# Side-chain changes in a minibinder designed against an ABM domain-containing protein

Target, an ABM domain-containing protein from Actinomycetota (possibly a single domain of it): MAGFVQIIEMKTSRYDEVDKLTDEWRAQTQGRRATGRAMVTKDRDTPNTYVVVVEFPSHEAAMKNNDLPETAQFAEQMAKLCDAPPTFRNLDLEKVESD

Starting minibinder, 93 residues: SVDELDKMNYEEFLEWLRKNALGPGHQIAMAYLKVNLDKFSKDKLEEIRRALEELLEEVKKLMKSEDEEIKYRAKGAKKAAEIIKEKVEELLQ

Co-folded model of the target and the binder:
């Protein structure tokens, strides 16, 4: 069950490359990532803008992904694909409601 | 483009550094600054250097915290800020 949610806004005209890098990082780190569900969305109103919602068990779990040896190189490669500085919202899960 | 960072005044930029150096996304955010340093004027690079120095002083205090999570995040911020500051100094030479 997720207790922490990170929302990442990324501006890129090169999403296909972003997607490929992300797939490679996920493959390299399989079984060692503290992650949950990740949802990649494309903003309907703002061009080249993607919003990624990532669920984590806790804030600590999200911080530990930064410690994986593969993450530093991945981050640098991703940064080169960003057209603007990415933004991060770091959110504690208060409640889940569903029908 | 770096326009969003370039438009920030000193205090706005320092707050951006604080937020991004200490958070779970700090690797990507700090890498964005690093790989784009050559796109700033020398005047802006000097401002960036000064902000990194101030961040490093704040991080020294955080590394004395009783909270182990804060200390851990501070260590990561220190490493990123030092690497970026070194590159800024190279560009200013």
């Amino acid at each position: 069950m997720a207790g922490f949610v990170q929302i990442i806004e990324m501006k890129t005209s090169r999403y296909d490359e972003v997607d490929k890098l992300t797939d490679e990082w996920r493959a390299q780190t399989q079984g060692r990532r503290a992650t949950g569900r990740a949802m990649v969305t494309k903003d309907r109103d703002t061009p080249n803008t993607y919003v990624v919602v990532v669920e984590f068990p806790s804030h600590e779990a999200a911080m530990k992904n930064n410690d994986l040896p593969e993450t530093a190189q991945f981050a640098e490669q991703m940064a080169k694909l960003c057209d603007a500085p990415p933004t991060f919202r770091n959110l504690d899960l208060e409640k889940v409601e569903s029908d | 483009s770096v326009d969003e960072l370039d438009k920030m005044n000193y205090e706005e930029f320092l707050e951006w550094l604080r937020k991004n150096a200490l958070g779970p996304g700090h690797q990507i955010a700090m890498a964005y600054l690093k790989v784009n340093l050559d796109k700033f004027s020398k005047d802006k690079l000097e401002e960036i250097r000064r902000a990194l120095e101030e961040l490093l002083e704040e991080v020294k205090k955080l590394m004395k915290s009783e909270d182990e999570e804060i200390k851990y995040r501070a260590k990561g911020a220190k490493k990123a800020a030092e690497i970026i500051k070194e590159k800024v100094e190279e560009l200013l030479q």

The site comprised a helical stretch of the target from His59 to Lys80, a loop from Cys82 to Pro86, and neighbouring strand residues. Binder Pro24, in a loop, sat against target Phe4, Ala62, Met63 and Asn90. Binder helix 3 ran along the target from Asn66 to Lys80 and laid Tyr32 against the target loop, which the binder's N terminus also reached. Binder helix 5 faced target His59, Met63 and Asp67.

All structures and outcomes were computed, and none was measured in a laboratory. Mutations always refer to the binder. Each mutant was made from and compared with the working design, the highest-ranked sequence up to that point.

## Mutant 1

Ser1Gly+Ile28Ala+Tyr32Leu ranked far lower than the starting design. Binder Ser1 had formed a backbone hydrogen bond with target Asp83, Ile28 had rested on target Ala75, and Tyr32 had covered the target loop. The mutant could not be placed reliably. Shrinking both helix 3 side chains probably removed useful packing, although the individual effects could not be separated.

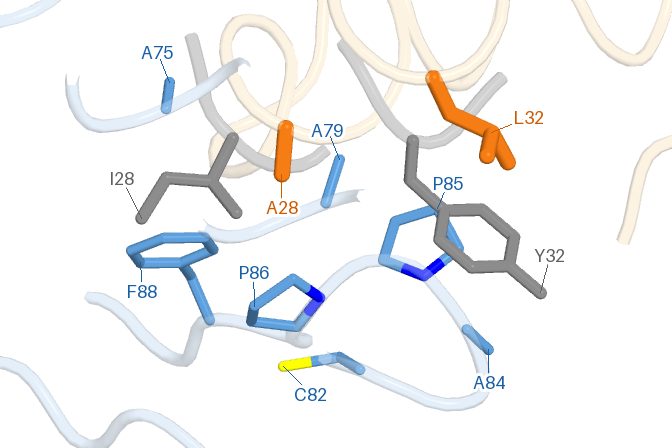
Tyr32Leu and Ile28Ala near target Ala75, Cys82 and Pro86, with old side chains in gray, new ones in orange and target residues in blue. The close-ups each come from a single predicted structure, whose polar contacts are dashed; the text counts only contacts that most of the models share.

## Mutant 2

Gln27Asp+Ile28Pro+Ala31Gln was predicted to destabilize the complex severely. Binder Gln27 had hydrogen-bonded to the backbone of target Asn66, while binder Ile28 and Ala31 had met target Ala75. No dependable binding mode emerged. Proline, which lacks a backbone amide hydrogen, may have disturbed helix 3.

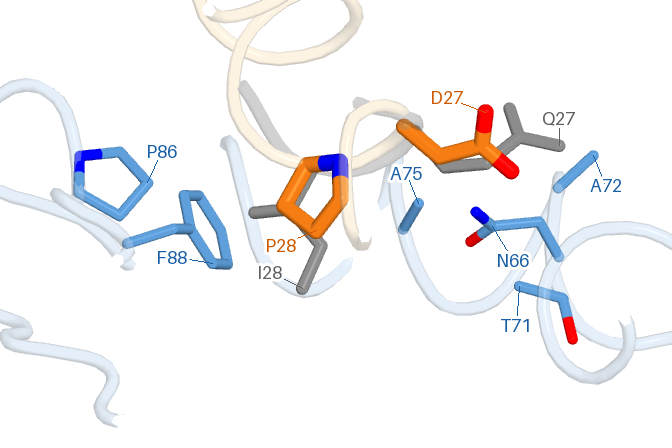
Ile28Pro and Gln27Asp, laid onto the earlier design's pose, near target Asn66, Thr71 and Ala75.

## Mutant 3

Gly25Ala+Tyr32Trp ranked much lower. Binder Ala25 reached target Phe88, and Trp32 hydrogen-bonded to the target backbone at Cys82 and Ala84. However, binder Ser1, Glu4 and Leu5 all lost their hold on the target loop. The larger indole ring may have gained its contacts by displacing the binder's N terminus.

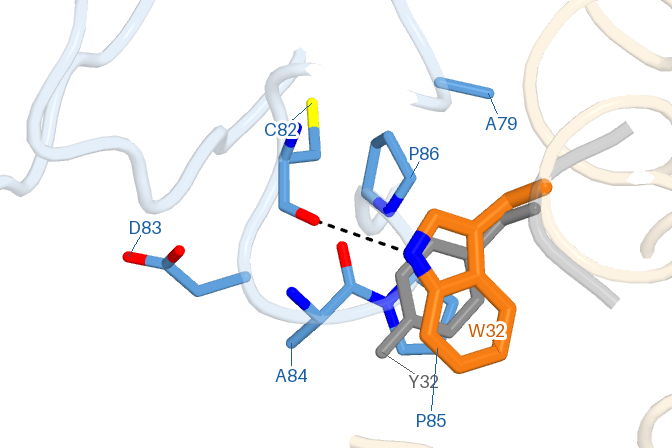
Tyr32Trp beside target Ala79 and the loop from Cys82 to Pro86.

## Mutant 4

For Glu4Lys+Ala31Thr, a large destabilization was predicted. Binder Lys4 stayed against target Pro85, and Thr31 touched target Glu76 as well as Ala75. Nearby, binder Val35 parted from target Ala79 and Lys80. A β-branched residue may have fitted poorly between the closely apposed helices, though the charge reversal could also have contributed.

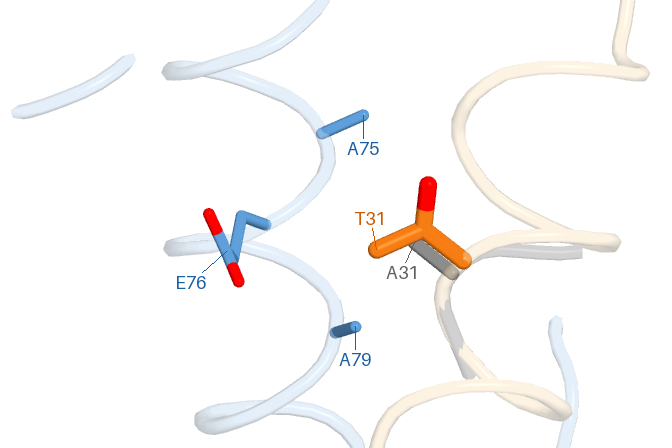
Ala31Thr facing target Ala75, Glu76 and Ala79.

## Mutant 5

Ser1Arg+Glu4Met+Lys34Tyr ranked lower. Binder Met4 kept the contact with target Pro85, but Arg1 lost the backbone hydrogen bond to target Asp83. Binder Tyr34 offered no lasting replacement for the lysine's salt bridge to target Glu76. Losing these polar links plausibly accounted for the decline.

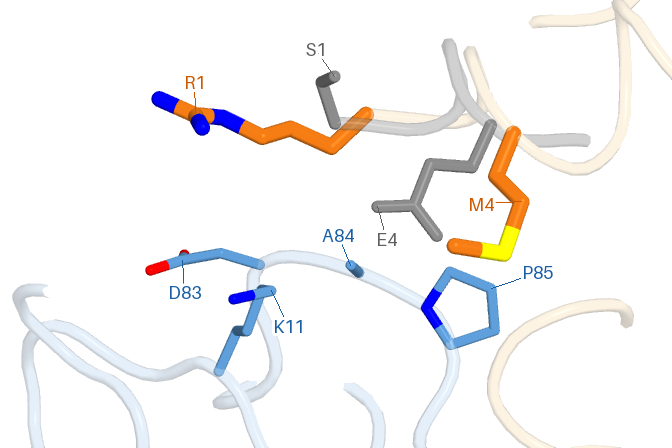
Ser1Arg and Glu4Met near target Lys11, Asp83 and Pro85.

## Mutant 6

Leu22Gln+His26Tyr+Gly76Lys was predicted to stabilize the complex and became the working design. Where binder His26 had met only target Asn66, Tyr26 also lay against target Met63 and hydrogen-bonded to target Asp67. Binder Lys76 formed a salt bridge with the same aspartate, which glycine had not reached. Position 22 remained peripheral. Fuller engagement of this acidic residue was a likely explanation, but no mutation was tested alone.

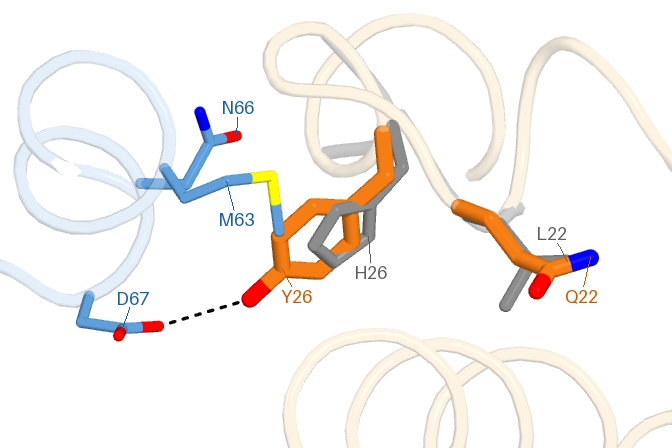
His26Tyr and Leu22Gln with target Met63, Asn66 and Asp67.

## Mutant 7

Ala29Val+Tyr32Met+Lys34Asn ranked far below the new working design. Binder Ala29 and Lys34 had only grazed target Phe88 and Glu76, respectively, whereas Tyr32 had spanned the target loop. The mutant's position on the target was uncertain. Exchanging a flat ring for flexible methionine was the most evident suspect.

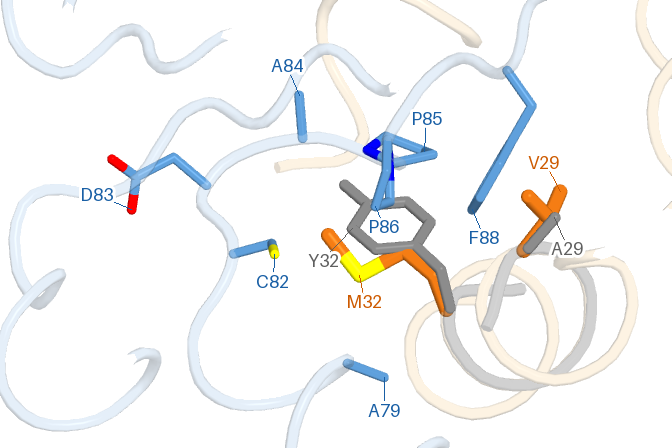
Tyr32Met and Ala29Val near target Cys82, Pro85, Pro86 and Phe88.

## Mutant 8

Tyr10Lys+Ile28Leu+Glu69Asp left the ranking essentially unchanged and was not retained. Binder Leu28 extended beyond target Ala75 to Met78, Ala79, Pro86 and Phe88, while the shorter Asp69 lost the hydrogen bond to target His59. Position 10 lay outside the interface. Added hydrophobic packing may have been offset by the other changes.

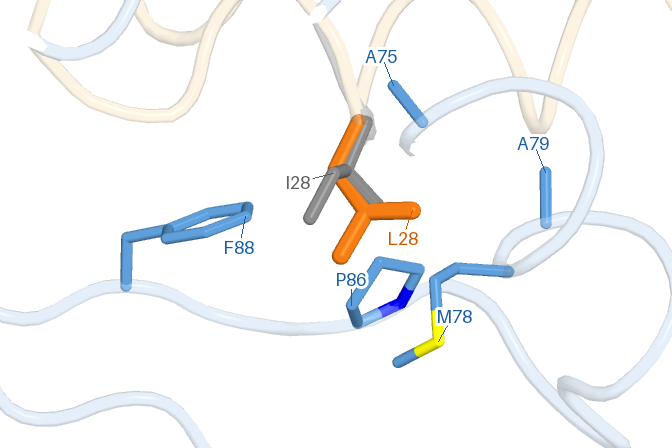
Ile28Leu among target Ala75, Met78, Ala79, Pro86 and Phe88.

## Mutant 9

Gln27Leu+Val35Tyr ranked higher, and both mutations were carried forward. Binder Leu27 remained against target Asn66 and Thr71 but gave up the hydrogen bonding to Asn66. Binder Tyr35 leaned on target Lys80 alone, where valine had also met target Glu76 and Ala79. These contacts did not explain the gain, although they suggested that position 27 did not need a polar side chain.

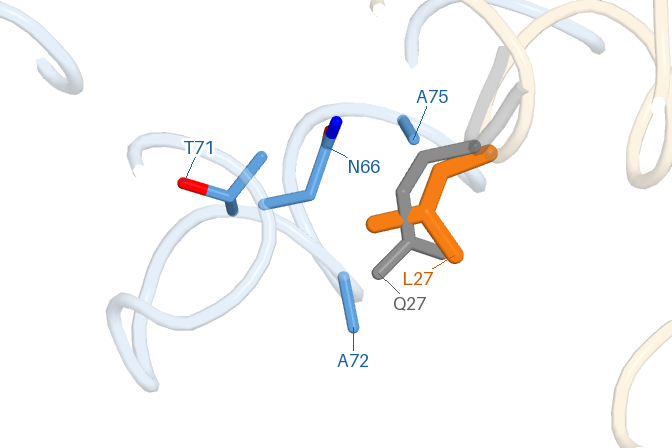
Gln27Leu beside target Asn66, Thr71, Ala72 and Ala75.

## Mutant 10

Leu5Glu+Tyr26Ile+Glu69Trp was predicted to be strongly destabilizing. Binder Glu5 abandoned target Pro85, and Ile26 lost target Met63 and only brushed target Asn66. Binder Trp69 settled against target Asp67, which lost its hydrogen bond from binder Tyr72. These losses probably outweighed any relief of repulsion between binder Glu69 and target Glu60.

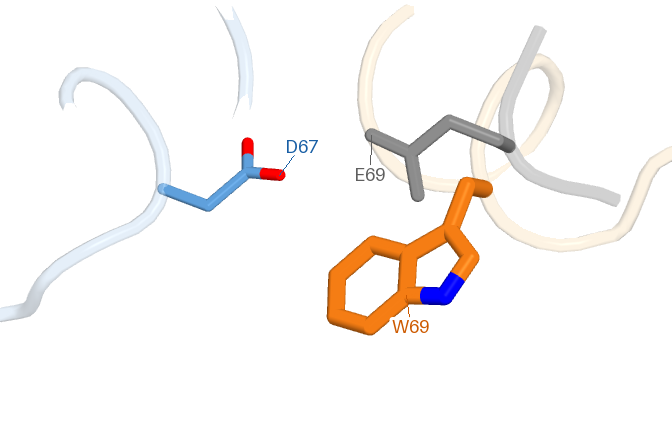
Glu69Trp beside target Asp67, with the old binder laid onto the new pose.

## Mutant 11

Glu4Tyr+Glu69Pro+Tyr72Leu ranked far lower. Binder Tyr72 had rested on target Met63 and hydrogen-bonded to target Asp67, and leucine did neither. Proline at 69 may also have strained helix 5. A new contact between binder Tyr4 and target Thr87 did not compensate, nor did salt bridges from binder Arg73 to target Glu60 and Asp67.

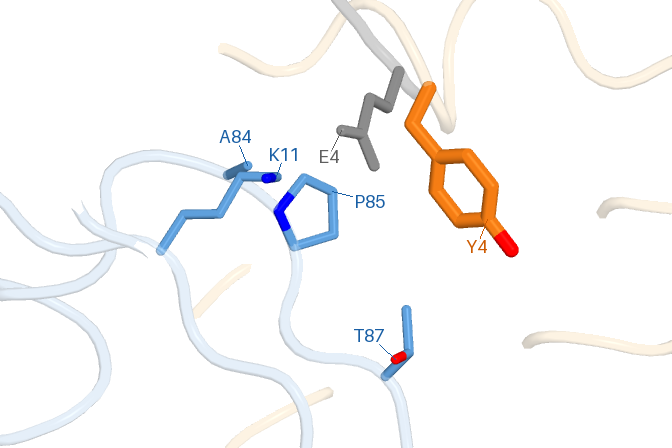
Glu4Tyr near target Lys11, Pro85 and Thr87.

## Mutant 12

With Glu4Pro+Val59Ala, the complex was predicted to be less stable. Binder Pro4 still met target Pro85, and position 59 made no steady contact before or after, so the interface offered no explanation. Proline in helix 1 or a smaller side chain in helix 4 may have weakened the binder's own fold.

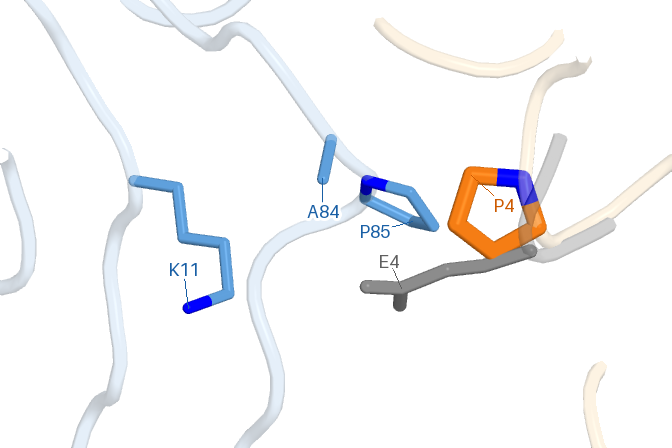
Glu4Pro near target Lys11, Ala84 and Pro85.

## Mutant 13

Glu4Leu+Tyr32Ile fell steeply in rank. Both original residues had touched the target loop, and the mutant yielded no trustworthy arrangement of the chains. As in mutants 1 and 7, this accompanied a non-aromatic residue at position 32, strengthening the inference that the tyrosine anchored the binder.

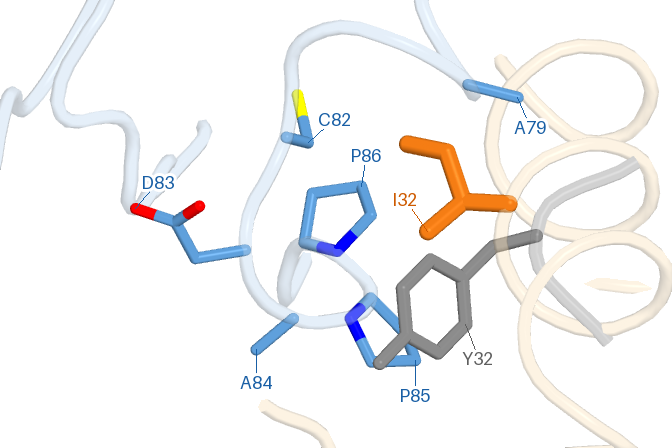
Tyr32Ile beside target Ala79 and the loop from Cys82 to Pro86.

## Mutant 14

Asn20Tyr+Pro24Asn+Leu27Ile ranked lower. Binder Tyr20 gained contacts with target Thr87 and Phe88. Binder Asn24 hydrogen-bonded to target Gln6 and His59 but lost proline's contact with target Phe4 and its backbone bond to target Asn66. Binder residue 27 shifted from target Asn66 and Thr71 to Ala72 and Ala75. The largely nonpolar pocket around position 24 may have suited a rigid proline better than an amide.

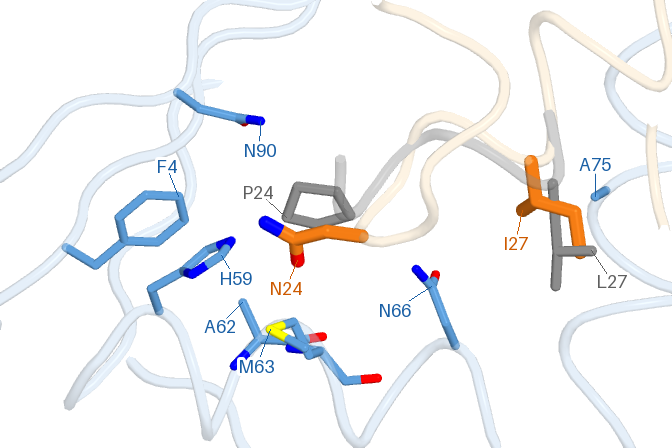
Pro24Asn and Leu27Ile with target Phe4, His59, Met63, Asn66 and Ala75.

## Mutant 15

Ile28Leu+Glu47Leu+Glu69Asp was predicted to stabilize the complex and was adopted as the working design. Binder Leu28 kept target Phe88 and traded target Ala75 for Met78, Ala79 and Pro86. Binder Asp69 drew back from target Glu60, presumably easing repulsion, and position 47 stayed clear of the target. Ile28Leu and Glu69Asp had brought no net gain in mutant 8, so the difference may have lain in the accompanying mutation or in the changes inherited from mutant 9.

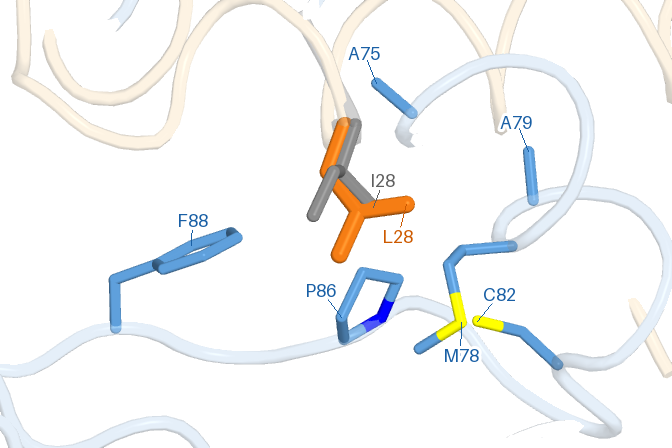
Ile28Leu among target Met78, Ala79, Pro86 and Phe88.

## Mutant 16

Gly25Arg+Tyr26Leu+Tyr72Asn ranked much lower. Binder Arg25 reached target Gln6, Ile8 and Phe88, but Leu26 lost target Met63, Asn72 left target Met63 and Asp67, and binder Arg73 separated from target His59. Removing both tyrosines probably loosened this end of the interface, and the bulky arginine may also have crowded the binder loop.

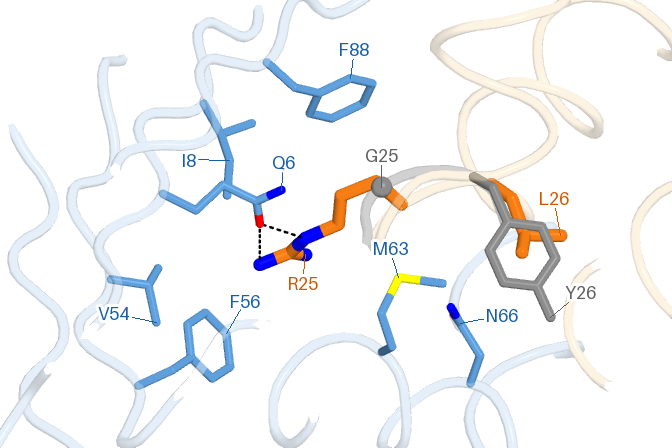
Gly25Arg and Tyr26Leu near target Gln6, Ile8, Met63, Asn66 and Phe88.

## Final design

Mutant 15 was the best overall. It ranked far higher than the start, and its interface was predicted with confidence. It carried Leu22Gln+His26Tyr+Gly76Lys from mutant 6, Gln27Leu+Val35Tyr from mutant 9, and its own Ile28Leu+Glu47Leu+Glu69Asp.

Final sequence: SVDELDKMNYEEFLEWLRKNAQGPGYLLAMAYLKYNLDKFSKDKLELIRRALEELLEEVKKLMKSEDEDIKYRAKKAKKAAEIIKEKVEELLQ

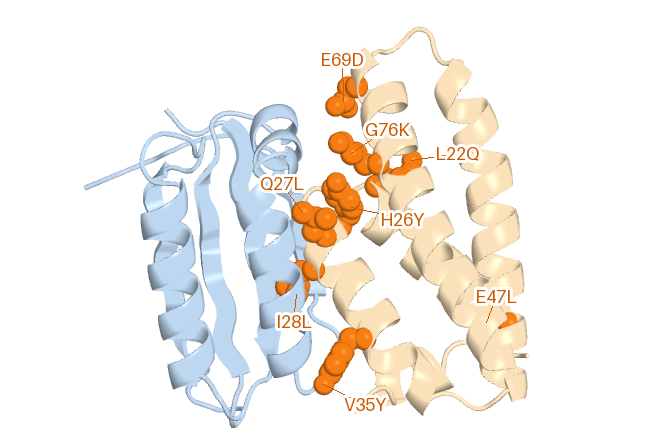
The final complex, with the target in pale blue, the binder in pale orange and side chains that differ from the start as orange spheres.

## What the predictions favored

Because mutations always came in groups, preferences at single positions remained inferences. The clearest was for tyrosine at binder position 32, lying against target Cys82, Ala84, Pro85 and Pro86. Every mutant that replaced it, even with tryptophan, ranked far lower. The backbone of binder Ser1 and packing by binder Glu4 and Leu5 supported the same loop.

Along the middle of the interface, the predictions favored nonpolar binder residues: proline at 24 beside target Phe4, leucine at 27, leucine at 28 reaching target Met78 and Phe88, and a small alanine at 31. At the edge, binder Lys34 paired with target Glu76, and binder Tyr35 rested on target Lys80.

Around target Met63 and Asp67, they favored binder tyrosines at 26 and 72, each offering a ring and a hydroxyl group, and a positively charged lysine at 76. A short aspartate at 69 was accommodated near target Glu60.

Changes to avoid, by these predictions, were replacing the tyrosines at 26, 32 or 72, putting proline into helices, and enlarging binder Gly25 or Ala31. New hydrogen bonds or salt bridges elsewhere did not rescue mutants that had lost those tyrosines.